The target is bacterioferritin-associated ferredoxin from Gammaproteobacteria, possibly one domain of it.

Target sequence: MYVCVCKGVTDHQIRQQVSDGARSWREVREATGCATQCGKCACYAKSLTKEALQEARMDADMGLAYAV

Starting antibody Fv, each chain numbered sequentially from its own first residue: VH: QVQLPESGPRLVKPSETLSLTCSVSGESITSGYKEYTWIRQHPGKGLEWIGNIDSFGSTDYSPSLKTRLTISIDTSKNQFYLRLNSATAADTAVYYCARIDERIDDYSGGIYYDVVWGQGTTVTVSS VL: DIVMTQSPLSLPVTPGEPASISCRSSQSLLSTNGNNYLDWYLQKPGQSPQLLIYLASKRASGVPDRFSGSGSGTYFTLKISRVEAEDVGVYYCMQSLLDIYTFGQGTKVEIK

Co-folded model of the target and the binder:
Amino acid sequence: MYVCVCKGVTDHQIRQQVSDGARSWREVREATGCATQCGKCACYAKSLTKEALQEARMDADMGLAYAV
Amino acid sequence: QVQLPESGPRLVKPSETLSLTCSVSGESITSGYKEYTWIRQHPGKGLEWIGNIDSFGSTDYSPSLKTRLTISIDTSKNQFYLRLNSATAADTAVYYCARIDERIDDYSGGIYYDVVWGQGTTVTVSS
Amino acid sequence: DIVMTQSPLSLPVTPGEPASISCRSSQSLLSTNGNNYLDWYLQKPGQSPQLLIYLASKRASGVPDRFSGSGSGTYFTLKISRVEAEDVGVYYCMQSLLDIYTFGQGTKVEIK
Repeated sequence: MYVCVCKGVTDHQIRQQVSDGARSWREVREATGCATQCGKCACYAKSLTKEALQEARMDADMGLAYAV
Repeated sequence: QVQLPESGPRLVKPSETLSLTCSVSGESITSGYKEYTWIRQHPGKGLEWIGNIDSFGSTDYSPSLKTRLTISIDTSKNQFYLRLNSATAADTAVYYCARIDERIDDYSGGIYYDVVWGQGTTVTVSS
Repeated sequence: DIVMTQSPLSLPVTPGEPASISCRSSQSLLSTNGNNYLDWYLQKPGQSPQLLIYLASKRASGVPDRFSGSGSGTYFTLKISRVEAEDVGVYYCMQSLLDIYTFGQGTKVEIK
């Protein structure tokens, strides 16, 4: 599903950046170009990024990495 | 020319709310994606980041202040605000606002990065 | 929580000589994009801070070329190739990688 229509960025692409090691909205924004051309999608894209980052931190805190 | 004058009461009584305004002139808050930041400096000390708000109202707060802190934005007035509840003498500081503008050129990949600071306003928390 | 640690905290200098300030972060500031999200600011006496260096090594507009930044990951250096009297003030590093930002303690540069 598109999160940033101007840049063609999907929710999967945002979550992939966090899975690939992005630790902040700034890293995701720079990697995807989201919100750099138009501001329409910045609110949803940033919210989704923060959600993905929080999920990654909770997984690390619970030690889920060793369960793979 | 972008300028960010800070304003608000210079004296705040303990337990009251510290409230400051940053007025943005020379650009519109809604002209693209920008981040608007509050920073303070205690007497004789270094800089402490307080928090920021982006052009669309999303906030990030310093963990040490988060429970007392509200940052908000009013795009119609081209202003953003700091509210710090339950002030104590430890909140005595010079308060700065700043605007961060980072743009990435789609074609060249070049990065434009600019930070504009206000002049600072001193707030004293005292009986 | 990223802790930013500067060294030295006080740096007396002689005009015309080089100066060097280091900044260490408790976590890597190297992003997945290959950028190091470390900024340097100068606060001259009686003034607001001003940006000197961003992304560890890029000079901000109007900053003289005697200022240079280097480093990657957790260790960064600001160098002044030839100190001038106008360079006095407090220098801060700041991590801008995480959505919460953190300043170092500052390094006071003053003329001997």

Every structure and every binding effect described here comes from computed models, not from measurement, and should be read as a prediction.

The first candidate makes two swaps in the starting antibody, heavy-chain Y33S in CDR-H1 and light-chain S31K in CDR-L1. Predicted binding to the target, given Y33S/S31K, drops sharply, so the starting antibody remains the working design, the best so far. There, heavy-chain Tyr33 hydrogen-bonds to target Trp25 and Lys46 and packs against Trp25, Arg29 and Ala42, while light-chain Ser31 rests on target Glu27. The model finds no reliable placement for the variant. Serine is probably too small to replace the tyrosine ring, though the lysine swap cannot be ruled out as a cause.

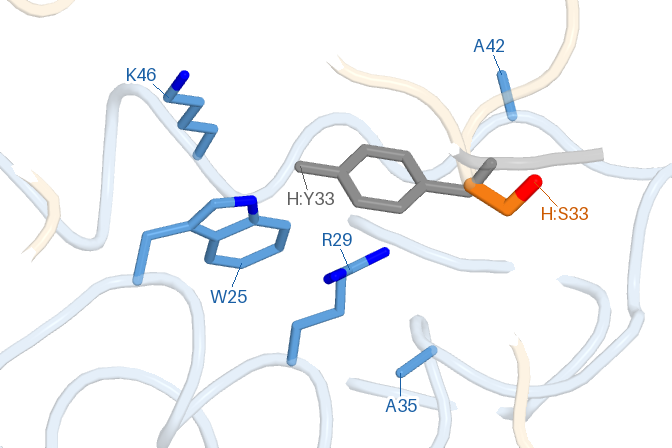
Heavy-chain Y33S near target Trp25, Arg29, Ala35, Ala42 and Lys46, with the old side chain gray, the new one orange and target residues blue. Throughout, dashed lines are the polar contacts of just the one model drawn; only those that persist from model to model count as bonds in the text.

The next candidate carries heavy-chain Y113I in CDR-H3 and light-chain S28T in CDR-L1. Relative to the working design, Y113I/S28T seems to leave predicted complex formation unaffected, and it is not carried forward. Heavy-chain Tyr113 only grazes target Arg26, and isoleucine does the same. Light-chain residue 28 hydrogen-bonds to target Arg23 through its backbone, which threonine keeps. Neither side chain appears to do much work here, so little is lost by changing it.

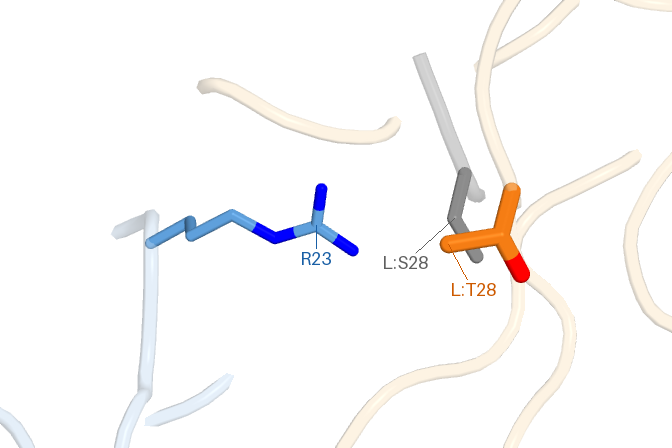
Light-chain S28T beside target Arg23.

Heavy-chain position 113 changes again, this time as Y113W, together with light-chain L98H in CDR-L3. For the Y113W/L98H variant, predicted binding to the target probably persists unchanged, and the working design stays. Heavy-chain Trp113 now packs on target Arg26, where tyrosine made only slight contact. Light-chain His98 touches target Arg23 and Ser24 as lightly as leucine did. The larger aromatic surface at 113 brings no visible benefit, and the contacts do not explain why.

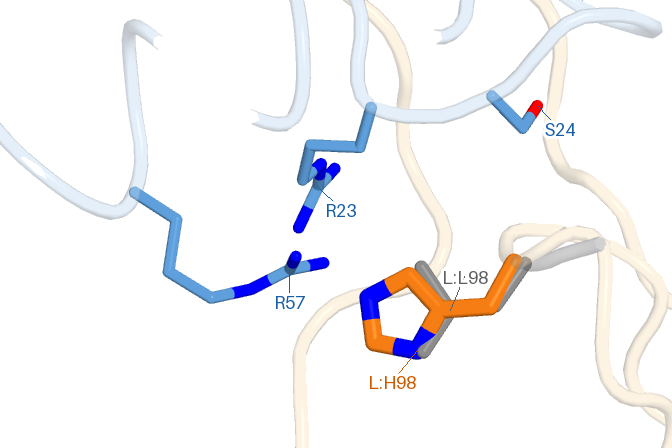
Light-chain L98H near target Arg23, Ser24 and Arg57.

Another candidate combines heavy-chain S58W in CDR-H2 with light-chain T32L in CDR-L1. The S58W/T32L variant's predicted affinity probably stays level with the working design, which is kept. Heavy-chain Ser58 packs on target Lys46, and tryptophan reaches Ser47 as well. Light-chain Thr32 hydrogen-bonds to target Glu27 through both backbone and side chain. Leucine keeps only the backbone bond but packs on Asp20, Gly21 and Ala22. Added packing may offset the lost polar contact.

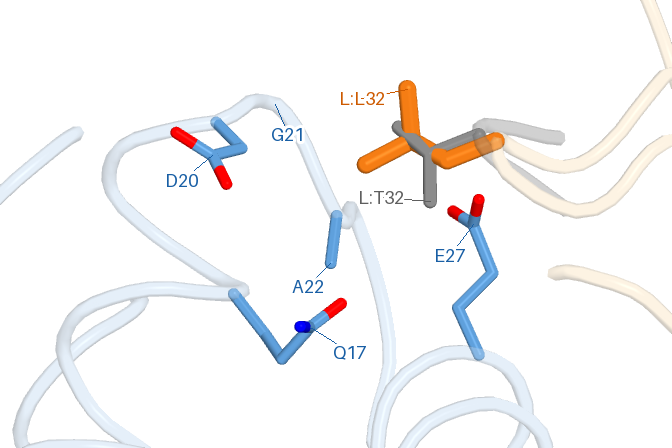
Light-chain T32L near target Gln17, Asp20, Gly21, Ala22 and Glu27.

Two CDR-L1 swaps come next, light-chain N33D and Y37N. Predicted binding to the target, given N33D/Y37N, drops, and the working design stands. Light-chain Asn33 hydrogen-bonds to the backbone of target Glu27 and packs on Ala31; aspartate keeps only the packing. Light-chain Tyr37 packs on target Arg26, Glu27 and Glu30 and hydrogen-bonds to Glu30, whereas asparagine barely reaches Arg26 and Glu30. The loss of the large aromatic side chain is a likely contributor, but the two swaps are not separated.

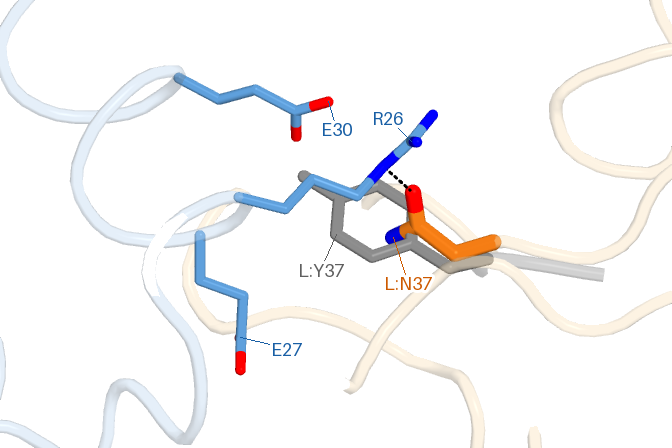
Light-chain Y37N near target Arg26, Glu27 and Glu30.

The following candidate pairs heavy-chain I104L in CDR-H3 with light-chain L55G in CDR-L2. Relative to the working design, I104L/L55G seems to leave predicted complex formation unaffected, so nothing changes hands. Heavy-chain Ile104 packs on target Glu30 and Thr36, and leucine covers these and Arg29 too. Light-chain Leu55 has only a slight contact with target Arg26, which glycine gives up. Leucine and isoleucine are similar in size and greasiness, which probably makes them interchangeable at 104.

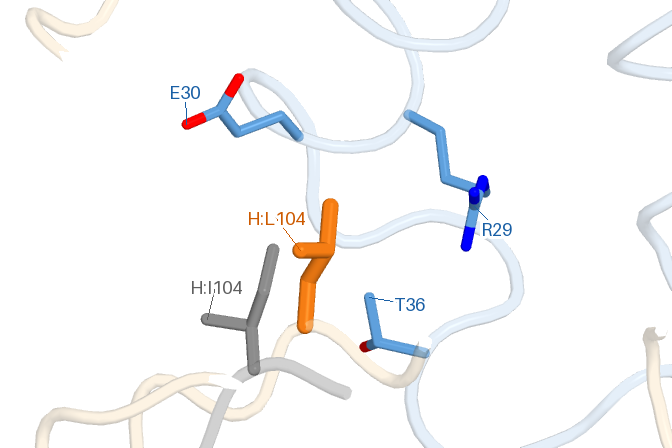
Heavy-chain I104L near target Arg29, Glu30 and Thr36.

Now light-chain N33M in CDR-L1 joins light-chain S96I in CDR-L3. For the N33M/S96I variant, predicted binding to the target probably improves, and it becomes the new working design. Light-chain Met33 gives up the hydrogen bond to the backbone of target Glu27 but packs on Glu30 and Ala31. Light-chain Ile96 keeps its backbone hydrogen bond to target Arg26 and trades the side-chain one for packing on the same residue. Heavy-chain Glu35 also gains a salt bridge with Arg26. Greater nonpolar contact may outweigh the lost hydrogen bonds, though neither swap can claim the gain alone.

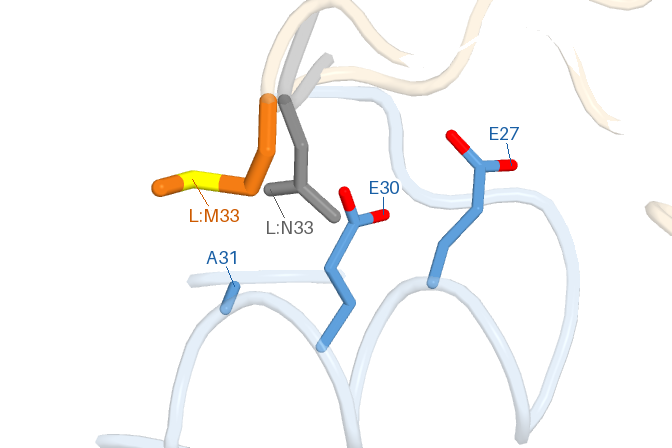
Light-chain N33M near target Glu27, Glu30 and Ala31.

On this new background, a candidate tests heavy-chain S58D in CDR-H2 with heavy-chain E102D in CDR-H3. The S58D/E102D variant's predicted affinity probably stays level with the working design, which is retained. Heavy-chain Asp58 forms salt bridges with target Lys46 and Lys50. Heavy-chain Asp102 keeps glutamate's salt bridges to target Arg26 and Arg29, as well as the backbone hydrogen bond to Arg29. The new charge pairs may add little because heavy-chain Asp54 and Asp60 already serve those lysines.

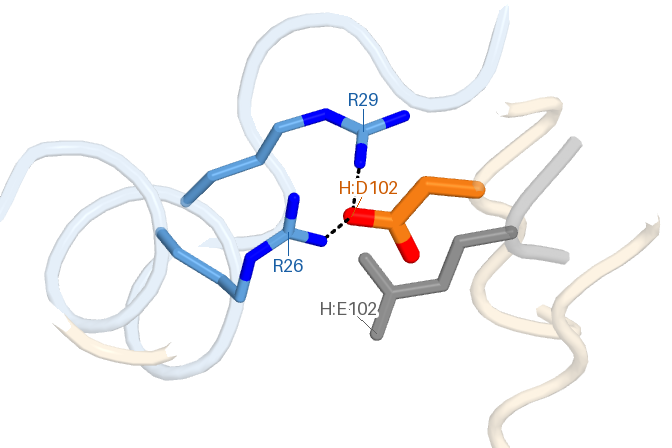
Heavy-chain E102D near target Arg26 and Arg29.

Heavy-chain S58W returns, now with light-chain Y37Q in CDR-L1. Predicted binding to the target, given S58W/Y37Q, drops, and the working design is unchanged. Heavy-chain Trp58 again packs on target Lys46 and Ser47. Light-chain Gln37 keeps the hydrogen bond to target Glu30 and packing on Arg26 but loses tyrosine's packing on Glu30. Elsewhere, heavy-chain Glu35 loses its salt bridge with Arg26, and heavy-chain Asp60 loses the one with Lys46. Fewer charge pairs could explain the decline, but not which swap causes it.

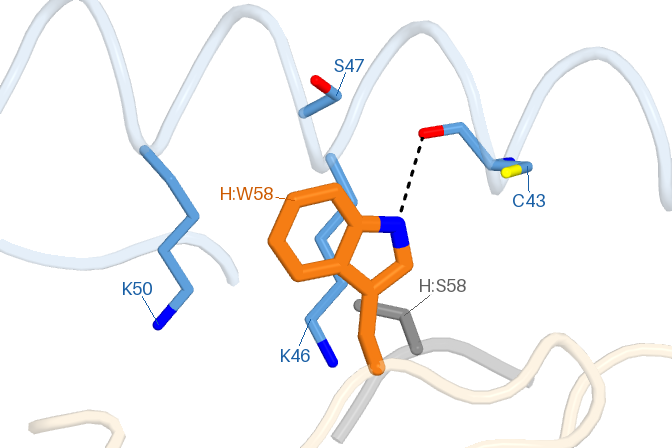
Heavy-chain S58W near target Cys43, Lys46, Ser47 and Lys50.

The next pair is light-chain L30M in CDR-L1 and light-chain Y101F in CDR-L3. Relative to the working design, L30M/Y101F seems to leave predicted complex formation unaffected, and it is set aside. Light-chain residue 30 hydrogen-bonds to target Arg23 through its backbone, and methionine preserves this. Light-chain Tyr101 hydrogen-bonds to target Arg26; phenylalanine, lacking the hydroxyl, only brushes it. That single bond appears dispensable, perhaps because Arg26 has several other partners.

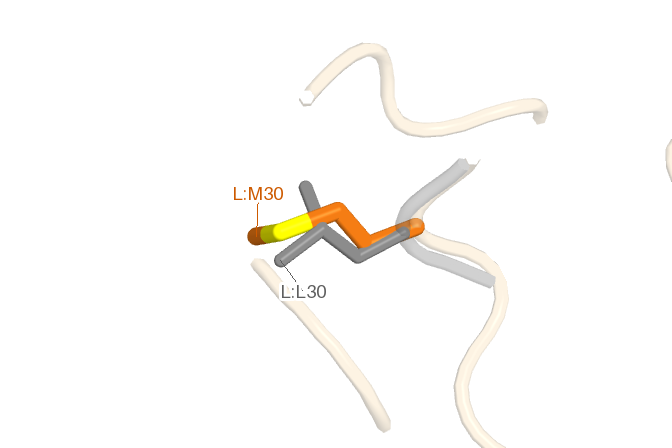
Light-chain L30M, with no target residue close enough to be drawn.

A further candidate brings light-chain Y37W in CDR-L1 and light-chain L97V in CDR-L3. For the Y37W/L97V variant, predicted binding to the target probably persists unchanged, so the working design remains. Light-chain Trp37 retains the packing on target Arg26 and Glu30 and the hydrogen bond to Glu30. Light-chain Val97 keeps its backbone hydrogen bond to target Ser24 and its packing on Glu27, and adds Arg23. One large aromatic replaces another, and one aliphatic another, which plausibly accounts for the small effect.

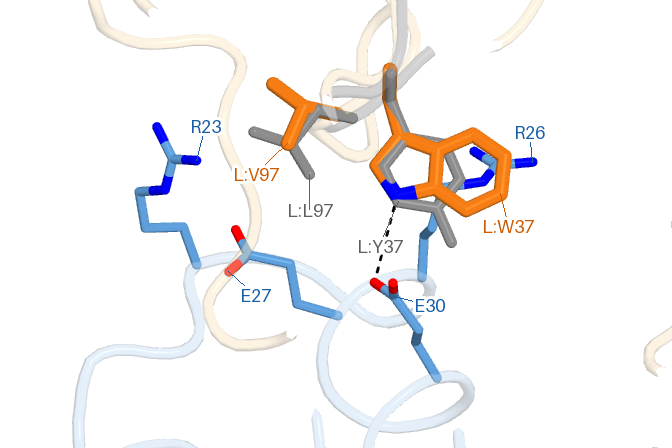
Light-chain L97V and Y37W near target Arg23, Arg26, Glu27 and Glu30.

Heavy-chain Y33L in CDR-H1 is next, together with heavy-chain S58R in CDR-H2. The Y33L/S58R variant's predicted affinity probably sinks below the working design, which is kept. Heavy-chain Leu33 still packs on target Arg29 and Ala35 but loses the hydrogen bond to Trp25 and the packing on Ala42. Heavy-chain Arg58 packs on target Lys46 and hydrogen-bonds to Ser47, while heavy-chain Asp60 loses its salt bridge with Lys46. Leucine is greasy but cannot supply tyrosine's polar contact, a probable part of the cost; arginine's positive charge near a lysine may be another.

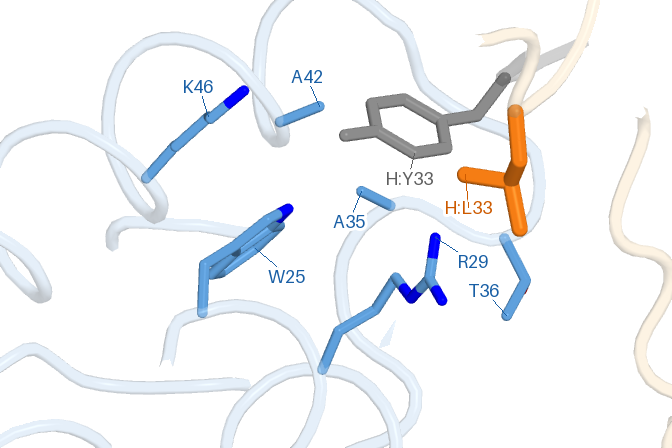
Heavy-chain Y33L near target Trp25, Arg29, Ala35, Thr36, Ala42 and Lys46.

Heavy-chain D54L in CDR-H2 now meets light-chain Y37R in CDR-L1. Predicted binding to the target, given D54L/Y37R, rises, and this variant becomes the working design. Heavy-chain Asp54 had a salt bridge with target Lys46; leucine exchanges it for packing on Ala42 and Cys43. Light-chain Arg37 forms a salt bridge with target Glu30 and packs on Arg26, despite the like charge there. Nonpolar contact at one site and charge pairing at the other both look favorable, but the gain belongs to the pair.

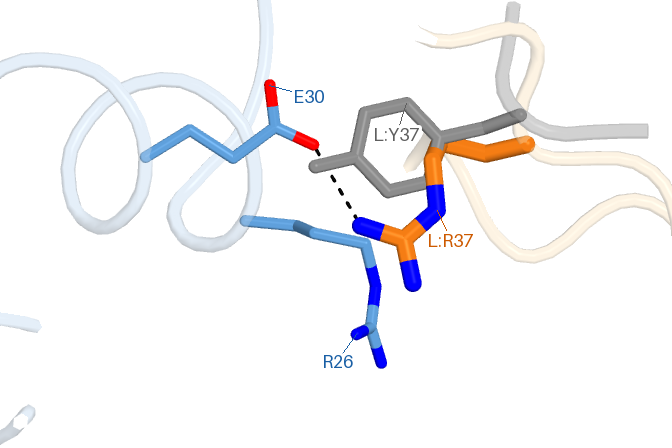
Light-chain Y37R near target Arg26 and Glu30.

One candidate puts the aspartate back with heavy-chain L54D and adds light-chain R37L. Relative to the working design, L54D/R37L seems to disfavor predicted complex formation strongly, and it is rejected. No dependable pose emerges, so the variant's own contacts cannot be read. What is at stake is heavy-chain Leu54's packing on target Ala42 and Cys43, and light-chain Arg37's salt bridge with Glu30. Aspartate at 54 was tolerated earlier alongside tyrosine at light-chain 37, so leucine at 37 may be the weaker element, though this remains unproven.

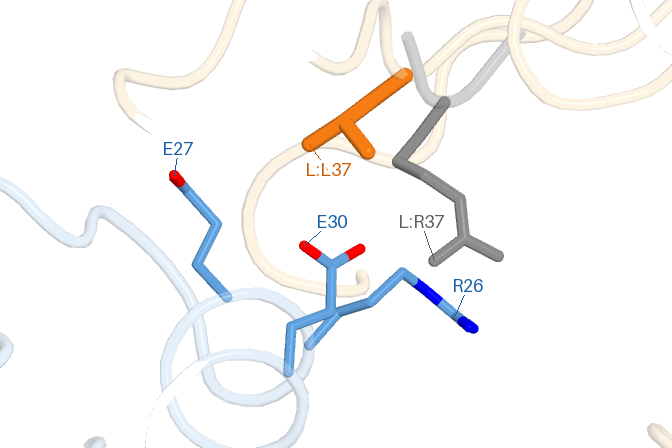
Light-chain R37L laid onto the earlier design's pose, near target Arg26, Glu27 and Glu30.

Light-chain R37L appears again, beside light-chain N35M, both in CDR-L1. For the N35M/R37L variant, predicted binding to the target probably deteriorates, and the working design holds. Light-chain Met35 still packs on target Glu30 but loses asparagine's hydrogen bond to it. Light-chain Leu37 still packs on target Arg26 but loses arginine's salt bridge with Glu30. Both swaps remove a polar partner from the acidic Glu30, a reasonable explanation for the loss.

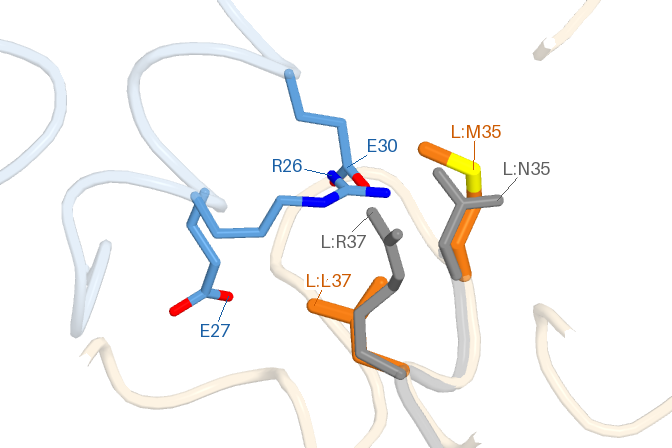
Light-chain R37L and N35M near target Arg26, Glu27 and Glu30.

Heavy-chain Y33H in CDR-H1 is then tried with light-chain S28A in CDR-L1. The Y33H/S28A variant's predicted affinity probably sinks below the working design, which stays in place. Heavy-chain His33 loses the hydrogen bond to target Trp25 and makes only faint contact with Arg29, Ala35 and Thr36. Light-chain Ala28 keeps the backbone hydrogen bond to target Arg23. The contacts therefore point toward position 33, where the smaller histidine ring seems a poor stand-in for tyrosine.

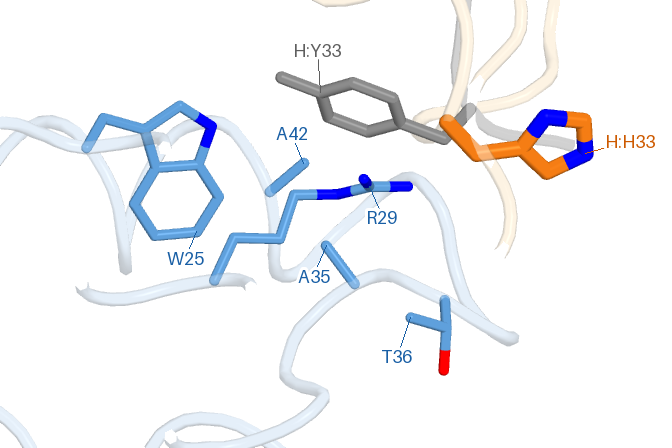
Heavy-chain Y33H near target Trp25, Arg29, Ala35, Thr36 and Ala42.

The same heavy-chain Y33H is also combined with light-chain R37L. Predicted binding to the target, given Y33H/R37L, drops sharply, and the working design is again unchanged. No trustworthy pose is found. The swaps put at risk heavy-chain Tyr33's contacts with target Trp25, Arg29 and Ala42 and light-chain Arg37's salt bridge with Glu30. Losing an aromatic anchor and a charge pair together may be more than the interface can absorb.

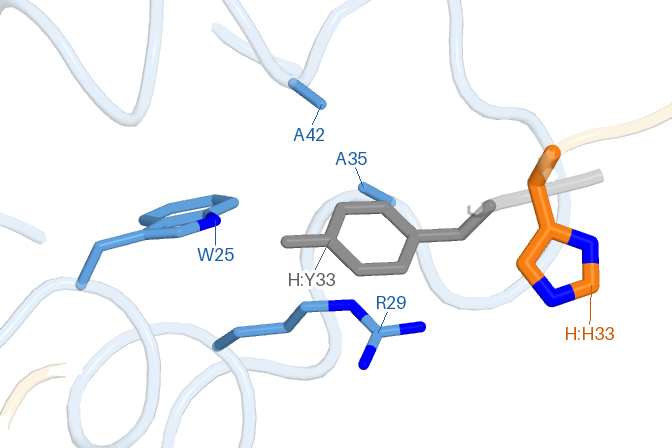
Heavy-chain Y33H laid onto the earlier design's pose, near target Trp25, Arg29, Ala35 and Ala42.

The best design overall is therefore the D54L/Y37R variant, which also carries N33M/S96I. It is predicted to bind far better than the starting antibody, with moderate confidence in its modelled interface.

Best design, heavy and light chains: VH: QVQLPESGPRLVKPSETLSLTCSVSGESITSGYKEYTWIRQHPGKGLEWIGNILSFGSTDYSPSLKTRLTISIDTSKNQFYLRLNSATAADTAVYYCARIDERIDDYSGGIYYDVVWGQGTTVTVSS VL: DIVMTQSPLSLPVTPGEPASISCRSSQSLLSTMGNNRLDWYLQKPGQSPQLLIYLASKRASGVPDRFSGSGSGTYFTLKISRVEAEDVGVYYCMQILLDIYTFGQGTKVEIK

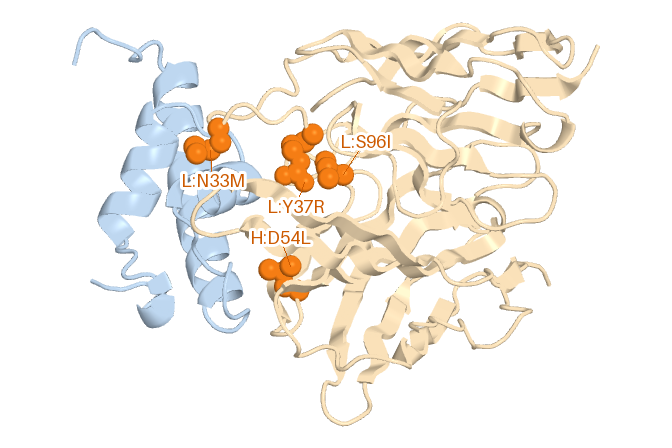
The whole final complex, with the target pale blue, the binder pale orange and the side chains that differ from the start shown as orange spheres.

For this target, the predictions favor a tyrosine at heavy-chain 33, set against target Trp25, Arg29 and Ala42. Serine, leucine and histidine all fare worse there, though always alongside another swap. Light-chain 37 faces target Arg26 and Glu30 and seems to want a side chain that both packs and makes a polar contact. Arginine appears in a winning pair and tryptophan holds level with tyrosine, while asparagine, glutamine and leucine appear only in losing pairs.

Nonpolar side chains look useful at heavy-chain 54, against target Ala42 and Cys43, and at light-chain 33 and 96, near Glu30, Ala31 and Arg26. Each of these gains came in a pair, so the individual shares are unknown. Acidic side chains suit the target's basic residues: heavy-chain Glu35 and Glu102 pair with arginines, and Asp60 and Asp106 with lysines. At 102, aspartate seems to serve as well as glutamate.

Light-chain 28 and 30 bind through their backbones, so their side chains appear fairly free to vary, as does heavy-chain 113 at the edge. Heavy-chain 58 offers no predicted gain from tryptophan, aspartate or arginine. Above all, the predictions advise against shrinking heavy-chain Tyr33 or leaving target Glu30 without a polar partner at light-chain 37.